Side-chain replacements in a minibinder against an Amborella enzyme

The target was ADP-ribosyl cyclase/cyclic ADP-ribose hydrolase from Amborella trichopoda.

Target sequence: MEEEMHTDVHHHPAYGYRFDVFLSFRGTDTREKFTSHLHRSLVKEGICVFLDDEKLEKGERIGPSLDKAIEGSQMFIPVFSADYASSRWCLRELVQIFQTKRVILPVFYRVDREDVREQKGTFAISFLKHEKRYSRDILAAWRKALRDVGEMPGWETENVGDL

Starting binder sequence: MPVTDEKREELGDRAYEYIREAAAEYDQAFTTDDKEERARERDEKAIKLTVRAAKRYRSWLRAAQ

Every gain, loss or lack of change described here was estimated by computation rather than measured, as was every structure.

The first step combined A39R and D43E in the binder's second helix. A39 grazed target R110, while D43 formed a salt bridge with it and lay against target F34 and Y109. Predicted binding was essentially unchanged, so the starting design was retained. In a shifted pose, E43 kept the bridge but left F34, and R39 brought its positive charge near R110. New packing by binder Y26 and F30 may have offset these costs.

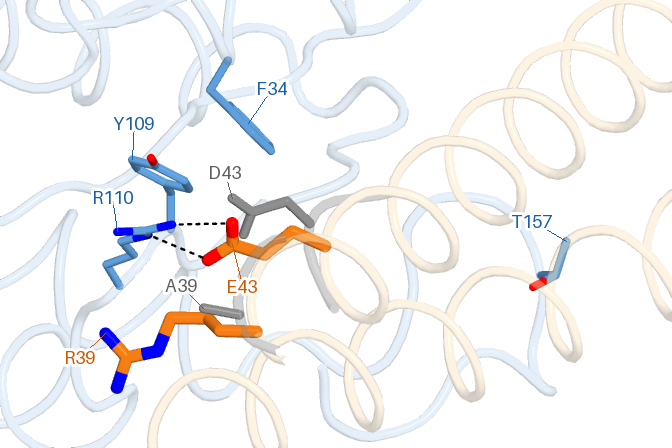
D43E and A39R with target F34, Y109 and R110, showing old side chains in gray, new ones in orange and target residues in blue. These views use one predicted model apiece and draw its polar contacts as dashes; the text follows the consensus of the predictions, so the two can differ.

Next came T31P and R58K. Binder T31 sat in a loop without steady target contact; R58 touched target I47, paired with D20 and hydrogen-bonded to the G46 backbone. Predicted binding was greatly improved, and both replacements were carried forward. K58 kept the polar contacts, and the pose shifted, with binder D5 and R8 reaching target H12 and Y17. Proline may have stiffened the loop favorably, but neither replacement was tested alone.

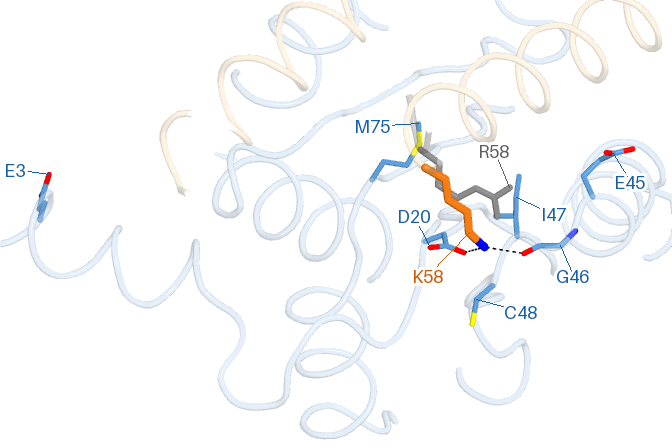
R58K beside target D20, G46 and I47.

A54V and Y57N followed, both in the second helix. A54 only brushed target V21, L42, I47 and M75, and Y57 rested on target Q74, M75 and V103. Predicted binding stayed about level, and the pair was not kept. V54 packed against all four of those hydrophobic neighbors, whereas N57 retained only M75. Better filling at one site may have balanced the loss of an aromatic ring at the other.

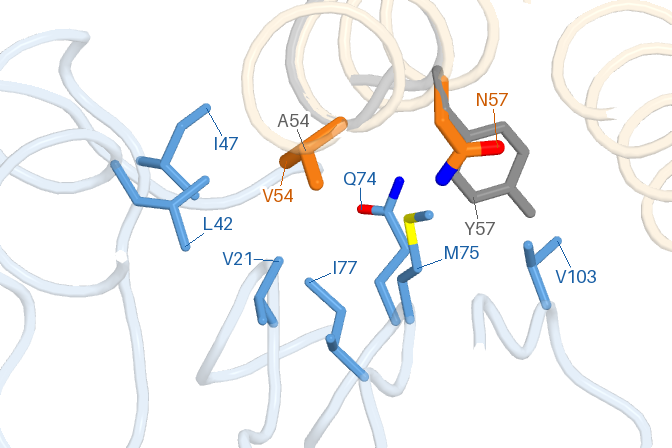
A54V and Y57N among target V21, L42, I47, M75 and V103.

The fourth step introduced L49P and K55I. Binder L49 lay on target W155, and K55 touched target I47 and formed a salt bridge with E45. The pair was predicted to diminish binding severely. P49 still touched W155 and I55 still touched E45, but the bridge was gone. Proline lacks the backbone hydrogen needed for helical hydrogen bonding, so strain in the second helix plausibly added to that loss.

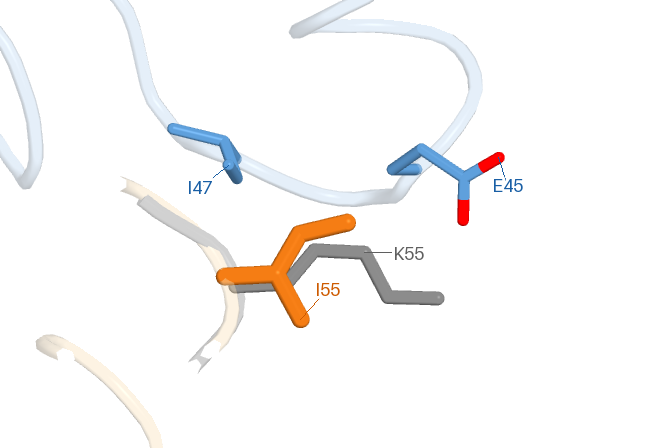
K55I next to target E45 and I47.

K35R was then paired with A46I. K35 made glancing contact with target E158; A46 sat against target F34 and W155, with a hydrogen bond from its backbone to W155. There was no appreciable change in predicted binding, and neither was adopted. R35 reached target N159 and V160, while I46 met W155, E156 and T157 but left F34. Contacts seem to have been traded with little net benefit.

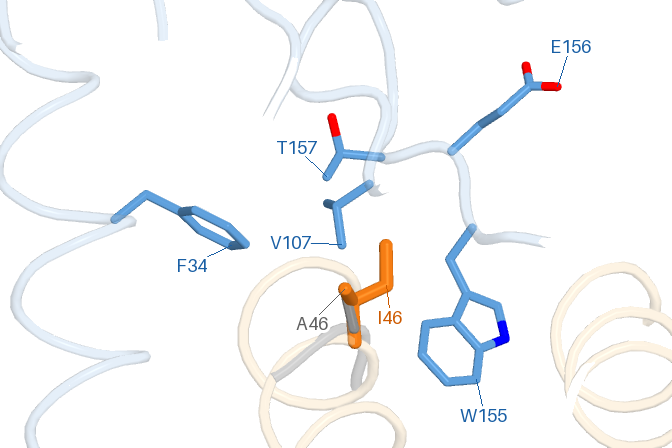
A46I with target F34, W155, E156 and T157.

The sixth step tested A39R with T50V. In the best design so far, A39 touched target E158, and T50 nestled against target L38 and I77 while hydrogen-bonding to W155. Predicted binding was reduced. V50 contacted I77, V107 and W155 but had no hydroxyl for the hydrogen bond. R39 gained a salt bridge to E158 yet again approached target R110. The missing bond, charge repulsion or both could have been responsible.

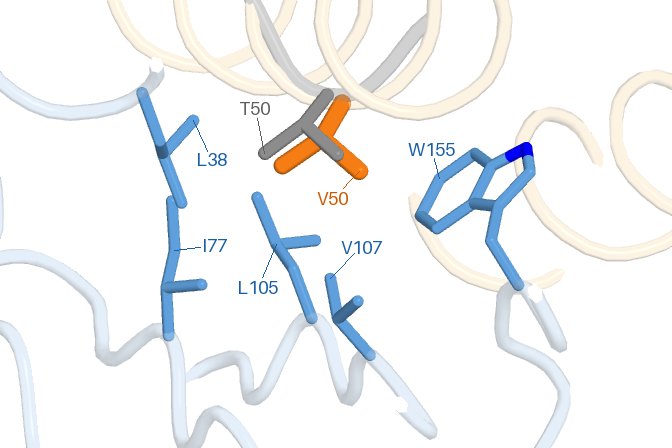
T50V among target L38, I77, V107 and W155.

I47A and A54V came next. The binder's I47 lay across F34, H37 and L38 on a target helix, whereas A54 scarcely reached its hydrophobic neighbors. Predicted binding fell sharply. V54 made the same contacts as in the third step, but A47 hardly met the target helix. Since V54 had earlier appeared in a neutral pair, removing the isoleucine's nonpolar bulk was the likelier cause.

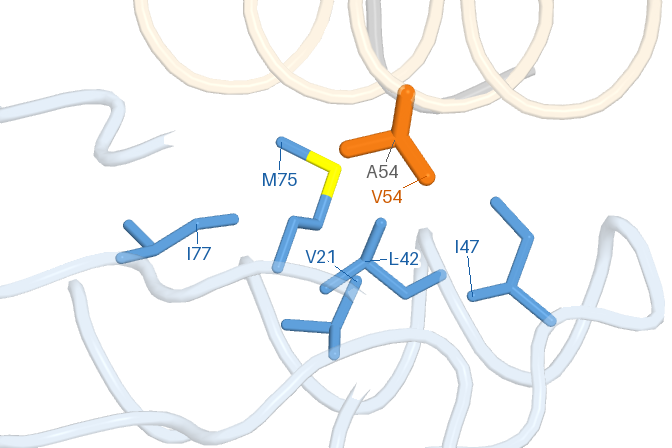
A54V facing target V21, L42, I47 and M75.

The eighth step made R8M in the first helix and D33S in the loop. R8 lay along target Y17 and hydrogen-bonded to it and to Q74; D33 had no lasting target partner. These replacements were predicted to diminish binding. Neither new residue held a target contact, and binder D5 lost its bond to target H12. Methionine cannot donate arginine's side-chain hydrogen bonds, which probably loosened this end of the interface.

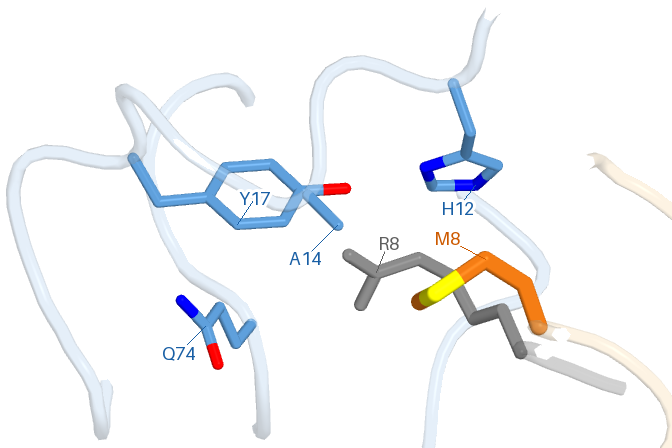
R8M near target H12, Y17 and Q74.

Y26W and D43F altered both helices. Y26 rested on target W155 and E156 and hydrogen-bonded to the E156 backbone, while D43 touched target F34 and paired with R110. A large reduction in predicted binding followed. The pose moved, leaving W26 without steady contact and F43 against target F34 and H37. The larger rings apparently could not make up for the lost hydrogen bond and salt bridge, though their separate costs were unresolved.

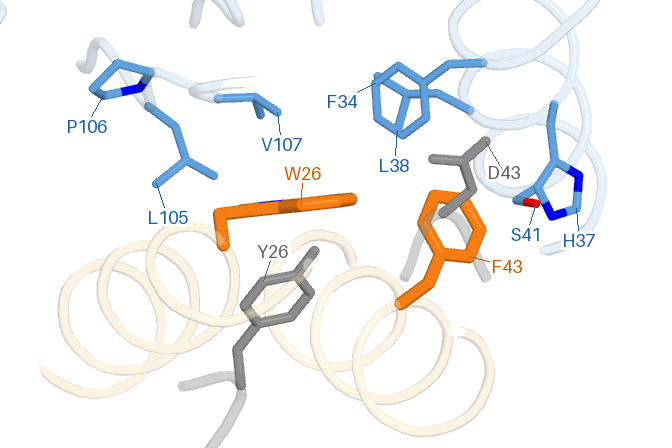
Y26W and D43F near target F34, H37 and L38, with the old binder laid onto the new pose.

The tenth step brought L49Y and T50W. Both original residues contacted target W155, L49 by packing and T50 by a hydrogen bond, and T50 also touched target L38 and I77. Predicted binding was much the same, so the best design so far stood. Y49 stayed on W155. W50 spread over target I77, L105, P106, V107, G154 and W155 and bonded to the L105 backbone. Losses elsewhere, including binder A15 against target V103, may have cancelled the added packing.

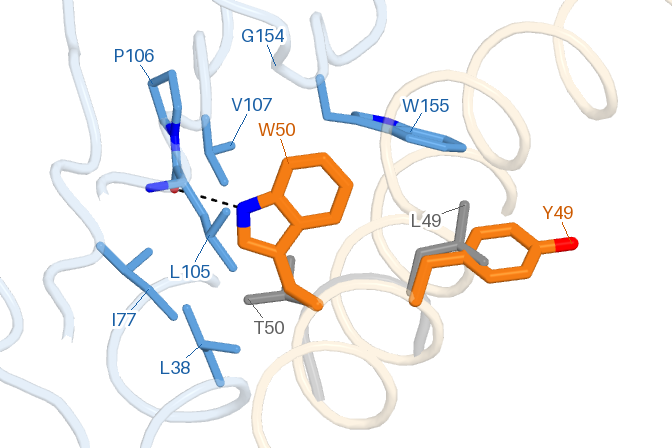
T50W and L49Y with target I77, L105, V107 and W155.

T50W was tried again, now with R20F, which replaced a first-helix arginine lying on target P153. This combination reduced predicted binding. W50 repeated its broad contacts, but F20 found no stable partner. The contrast with the previous step suggested that losing R20 was costly, although the absence of Y49 could also have mattered.

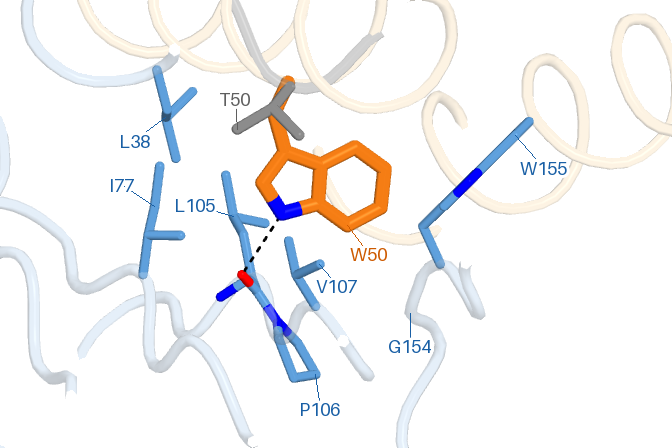
T50W among target L38, I77, L105 and W155.

The twelfth step joined A15F to K58R. A15, in the first helix, touched only target V103, and K58 engaged target D20 and the G46 backbone. The pair was predicted to boost binding and became part of the best design so far. F15 extended across target M75, V103 and L105, while the restored R58 kept the polar contacts and regained target I47. Binder R38 and R42 also formed salt bridges with target E158. An aromatic ring plausibly suited these hydrophobic strand residues, but the credit could not be divided.

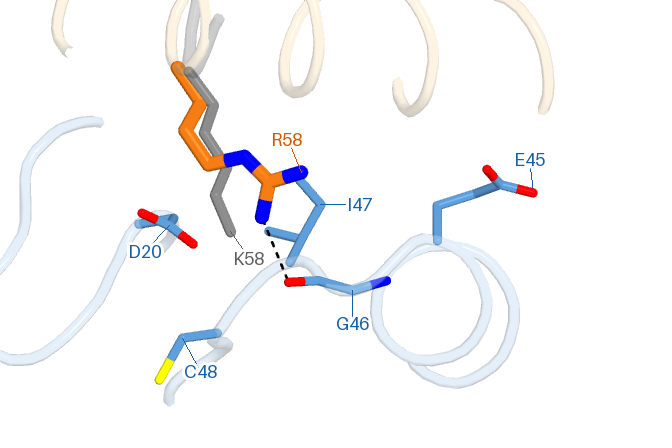
K58R beside target D20, G46 and I47.

On that background came A46L and L61R. A46 touched target F34, and L61, near the binder's C-terminus, leaned on target Q74. Predicted binding declined. L46 added target V107 and W155, and R61 hydrogen-bonded to Q74, so the local contacts did not explain the result. The cost may have lain elsewhere, as binder D5 and R8 let go of target H12 and Y17.

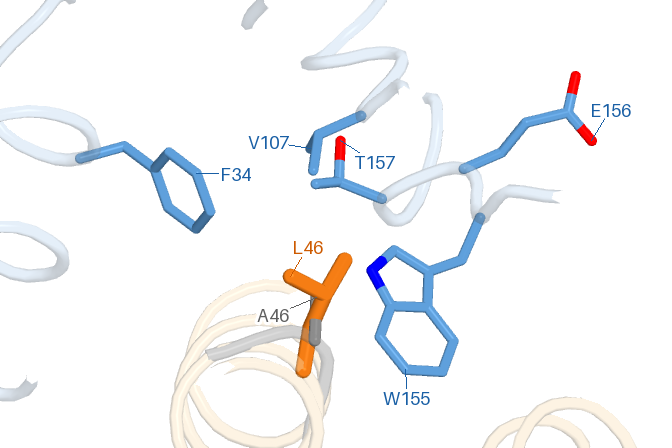
A46L with target F34, V107 and W155.

V3L and D5E changed the binder's N-terminal end, where V3 skimmed target H12 and D5 hydrogen-bonded to it. Predicted binding was effectively unaltered, and the replacements were set aside. Neither L3 nor E5 kept a steady target contact. The bond to H12 therefore seemed to be worth little by itself, as is common for exposed bonds that compete with water.

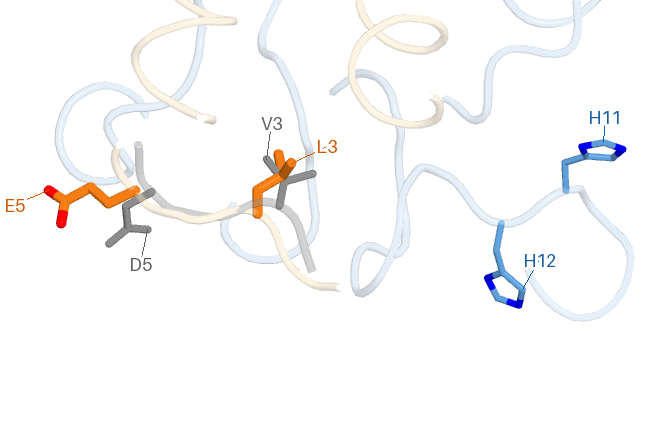
D5E and V3L near target H11 and H12.

The fifteenth step combined T50K and V51A. T50 occupied its site by target L38, I77 and W155, and V51 fitted against S41, L42 and E45 on the target helix. Predicted binding was drastically reduced. No reliable bound arrangement emerged, so new contacts could not be assigned. Lysine probably put a charge in largely nonpolar surroundings, while alanine would have removed packing next door.

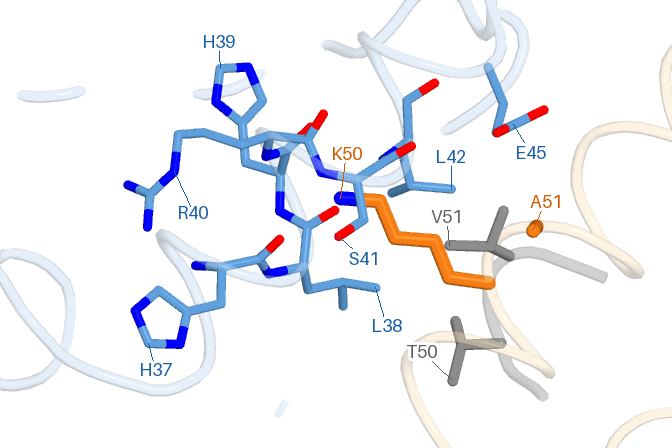
T50K and V51A laid onto the earlier design's pose, with target L38, S41, L42 and E45.

L49V and V51H followed, replacing the leucine on target W155 and the valine against the target helix. The pair left predicted binding about where it was and was not retained. V49 still reached W155, and H51 hydrogen-bonded to target S41 while touching L42 and E45. Position 51 thus appeared to accept a larger, polar residue that preserved the packing.

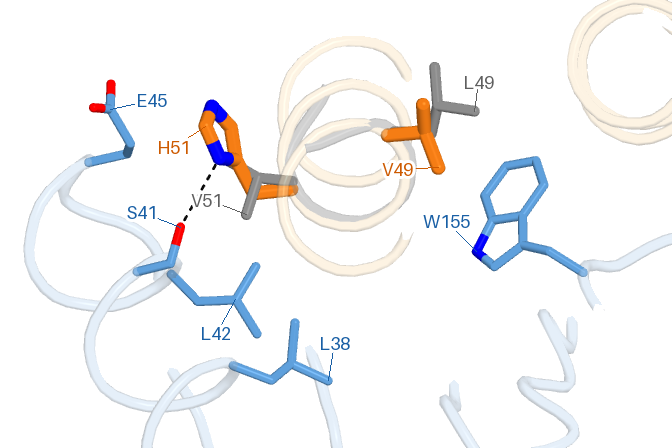
V51H and L49V with target S41, L42, E45 and W155.

Another step paired A46I with V51D. A46 had rested on target F34, and V51 on target S41, L42 and E45. Together they were predicted to diminish binding greatly, and the binder could not be placed with confidence. Because A46I had been tolerated in an earlier pair, suspicion fell mainly on aspartate, whose negative charge would have faced E45 and the nonpolar L42.

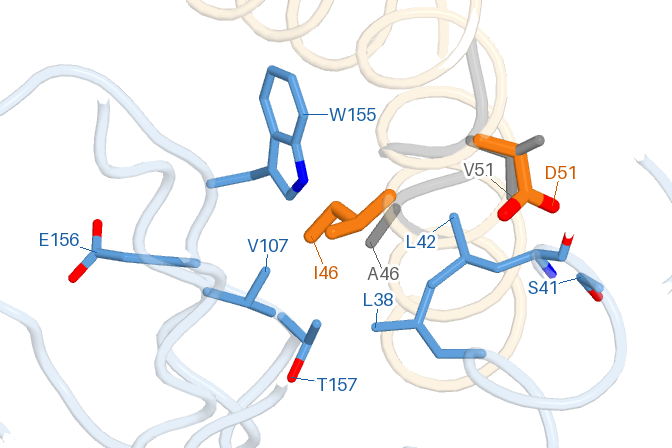
V51D and A46I laid onto the earlier design's pose, with target S41, L42 and W155.

The eighteenth step made V3T and T50F. V3 had only a slight contact with target H12, while T50 touched target L38 and I77 and bonded to W155. Predicted binding was reduced. T3 had no steady partner; F50 contacted target L38, I77, L105, P106, V107 and W155, and binder R8 lost target Y17. Like valine, and unlike threonine or tryptophan, phenylalanine offered no side-chain hydrogen bond, which may have outweighed its extra packing.

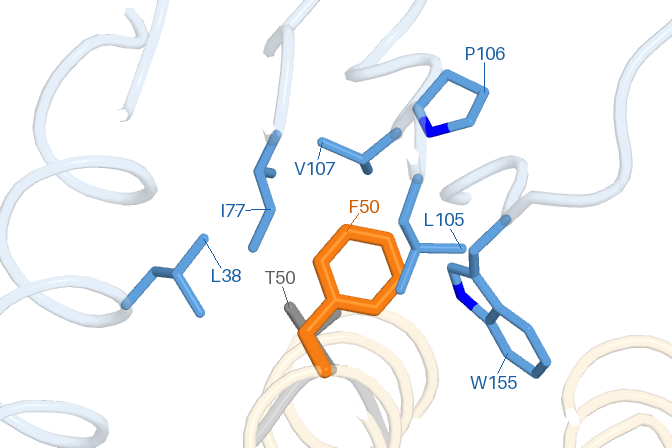
T50F among target L38, I77, L105, V107 and W155.

The best design overall came from the twelfth step. It differed from the start by A15F and T31P, position 58 having returned to arginine, and combined greatly improved predicted binding with a confidently modelled interface.

Its sequence: MPVTDEKREELGDRFYEYIREAAAEYDQAFPTDDKEERARERDEKAIKLTVRAAKRYRSWLRAAQ

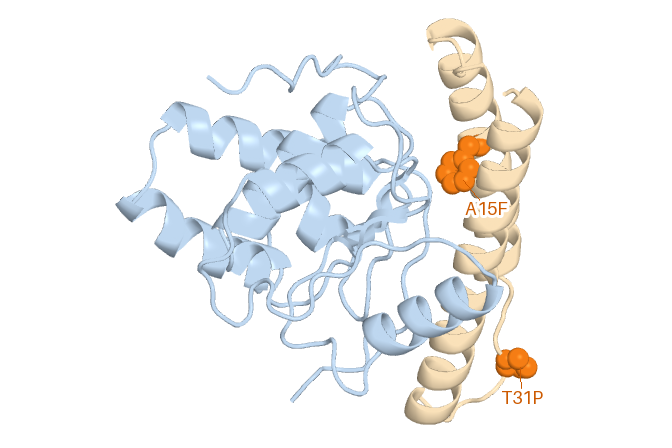
The whole final complex, with the target pale blue, the binder pale orange and side chains that differ from the start as orange spheres.

The predictions favored a hydrophobic center supplied by both binder helices. F15, Y16 and I19 covered the target surface around V103, L105 and P153, while binder I47 and V51 met the target helix. Position 47 appeared to need nonpolar bulk, and position 51 accepted valine or histidine. Position 50 fared best with a side chain that both packed and hydrogen-bonded, and threonine was enough. Proline at loop position 31 accompanied the largest gain without steadily touching the target.

Around that center, the predictions favored keeping the binder's polar partners: R8 for target Y17 and Q74, Y26 for the target E156 backbone, an acid at 43 for target R110, K55 for target E45, and a basic residue at 58 for target D20. Although replacements always came in pairs, the results argued against lysine at 50, aspartate at 51, proline within the second helix, alanine at 47, and aromatic bulk added at the expense of a hydrogen bond or salt bridge.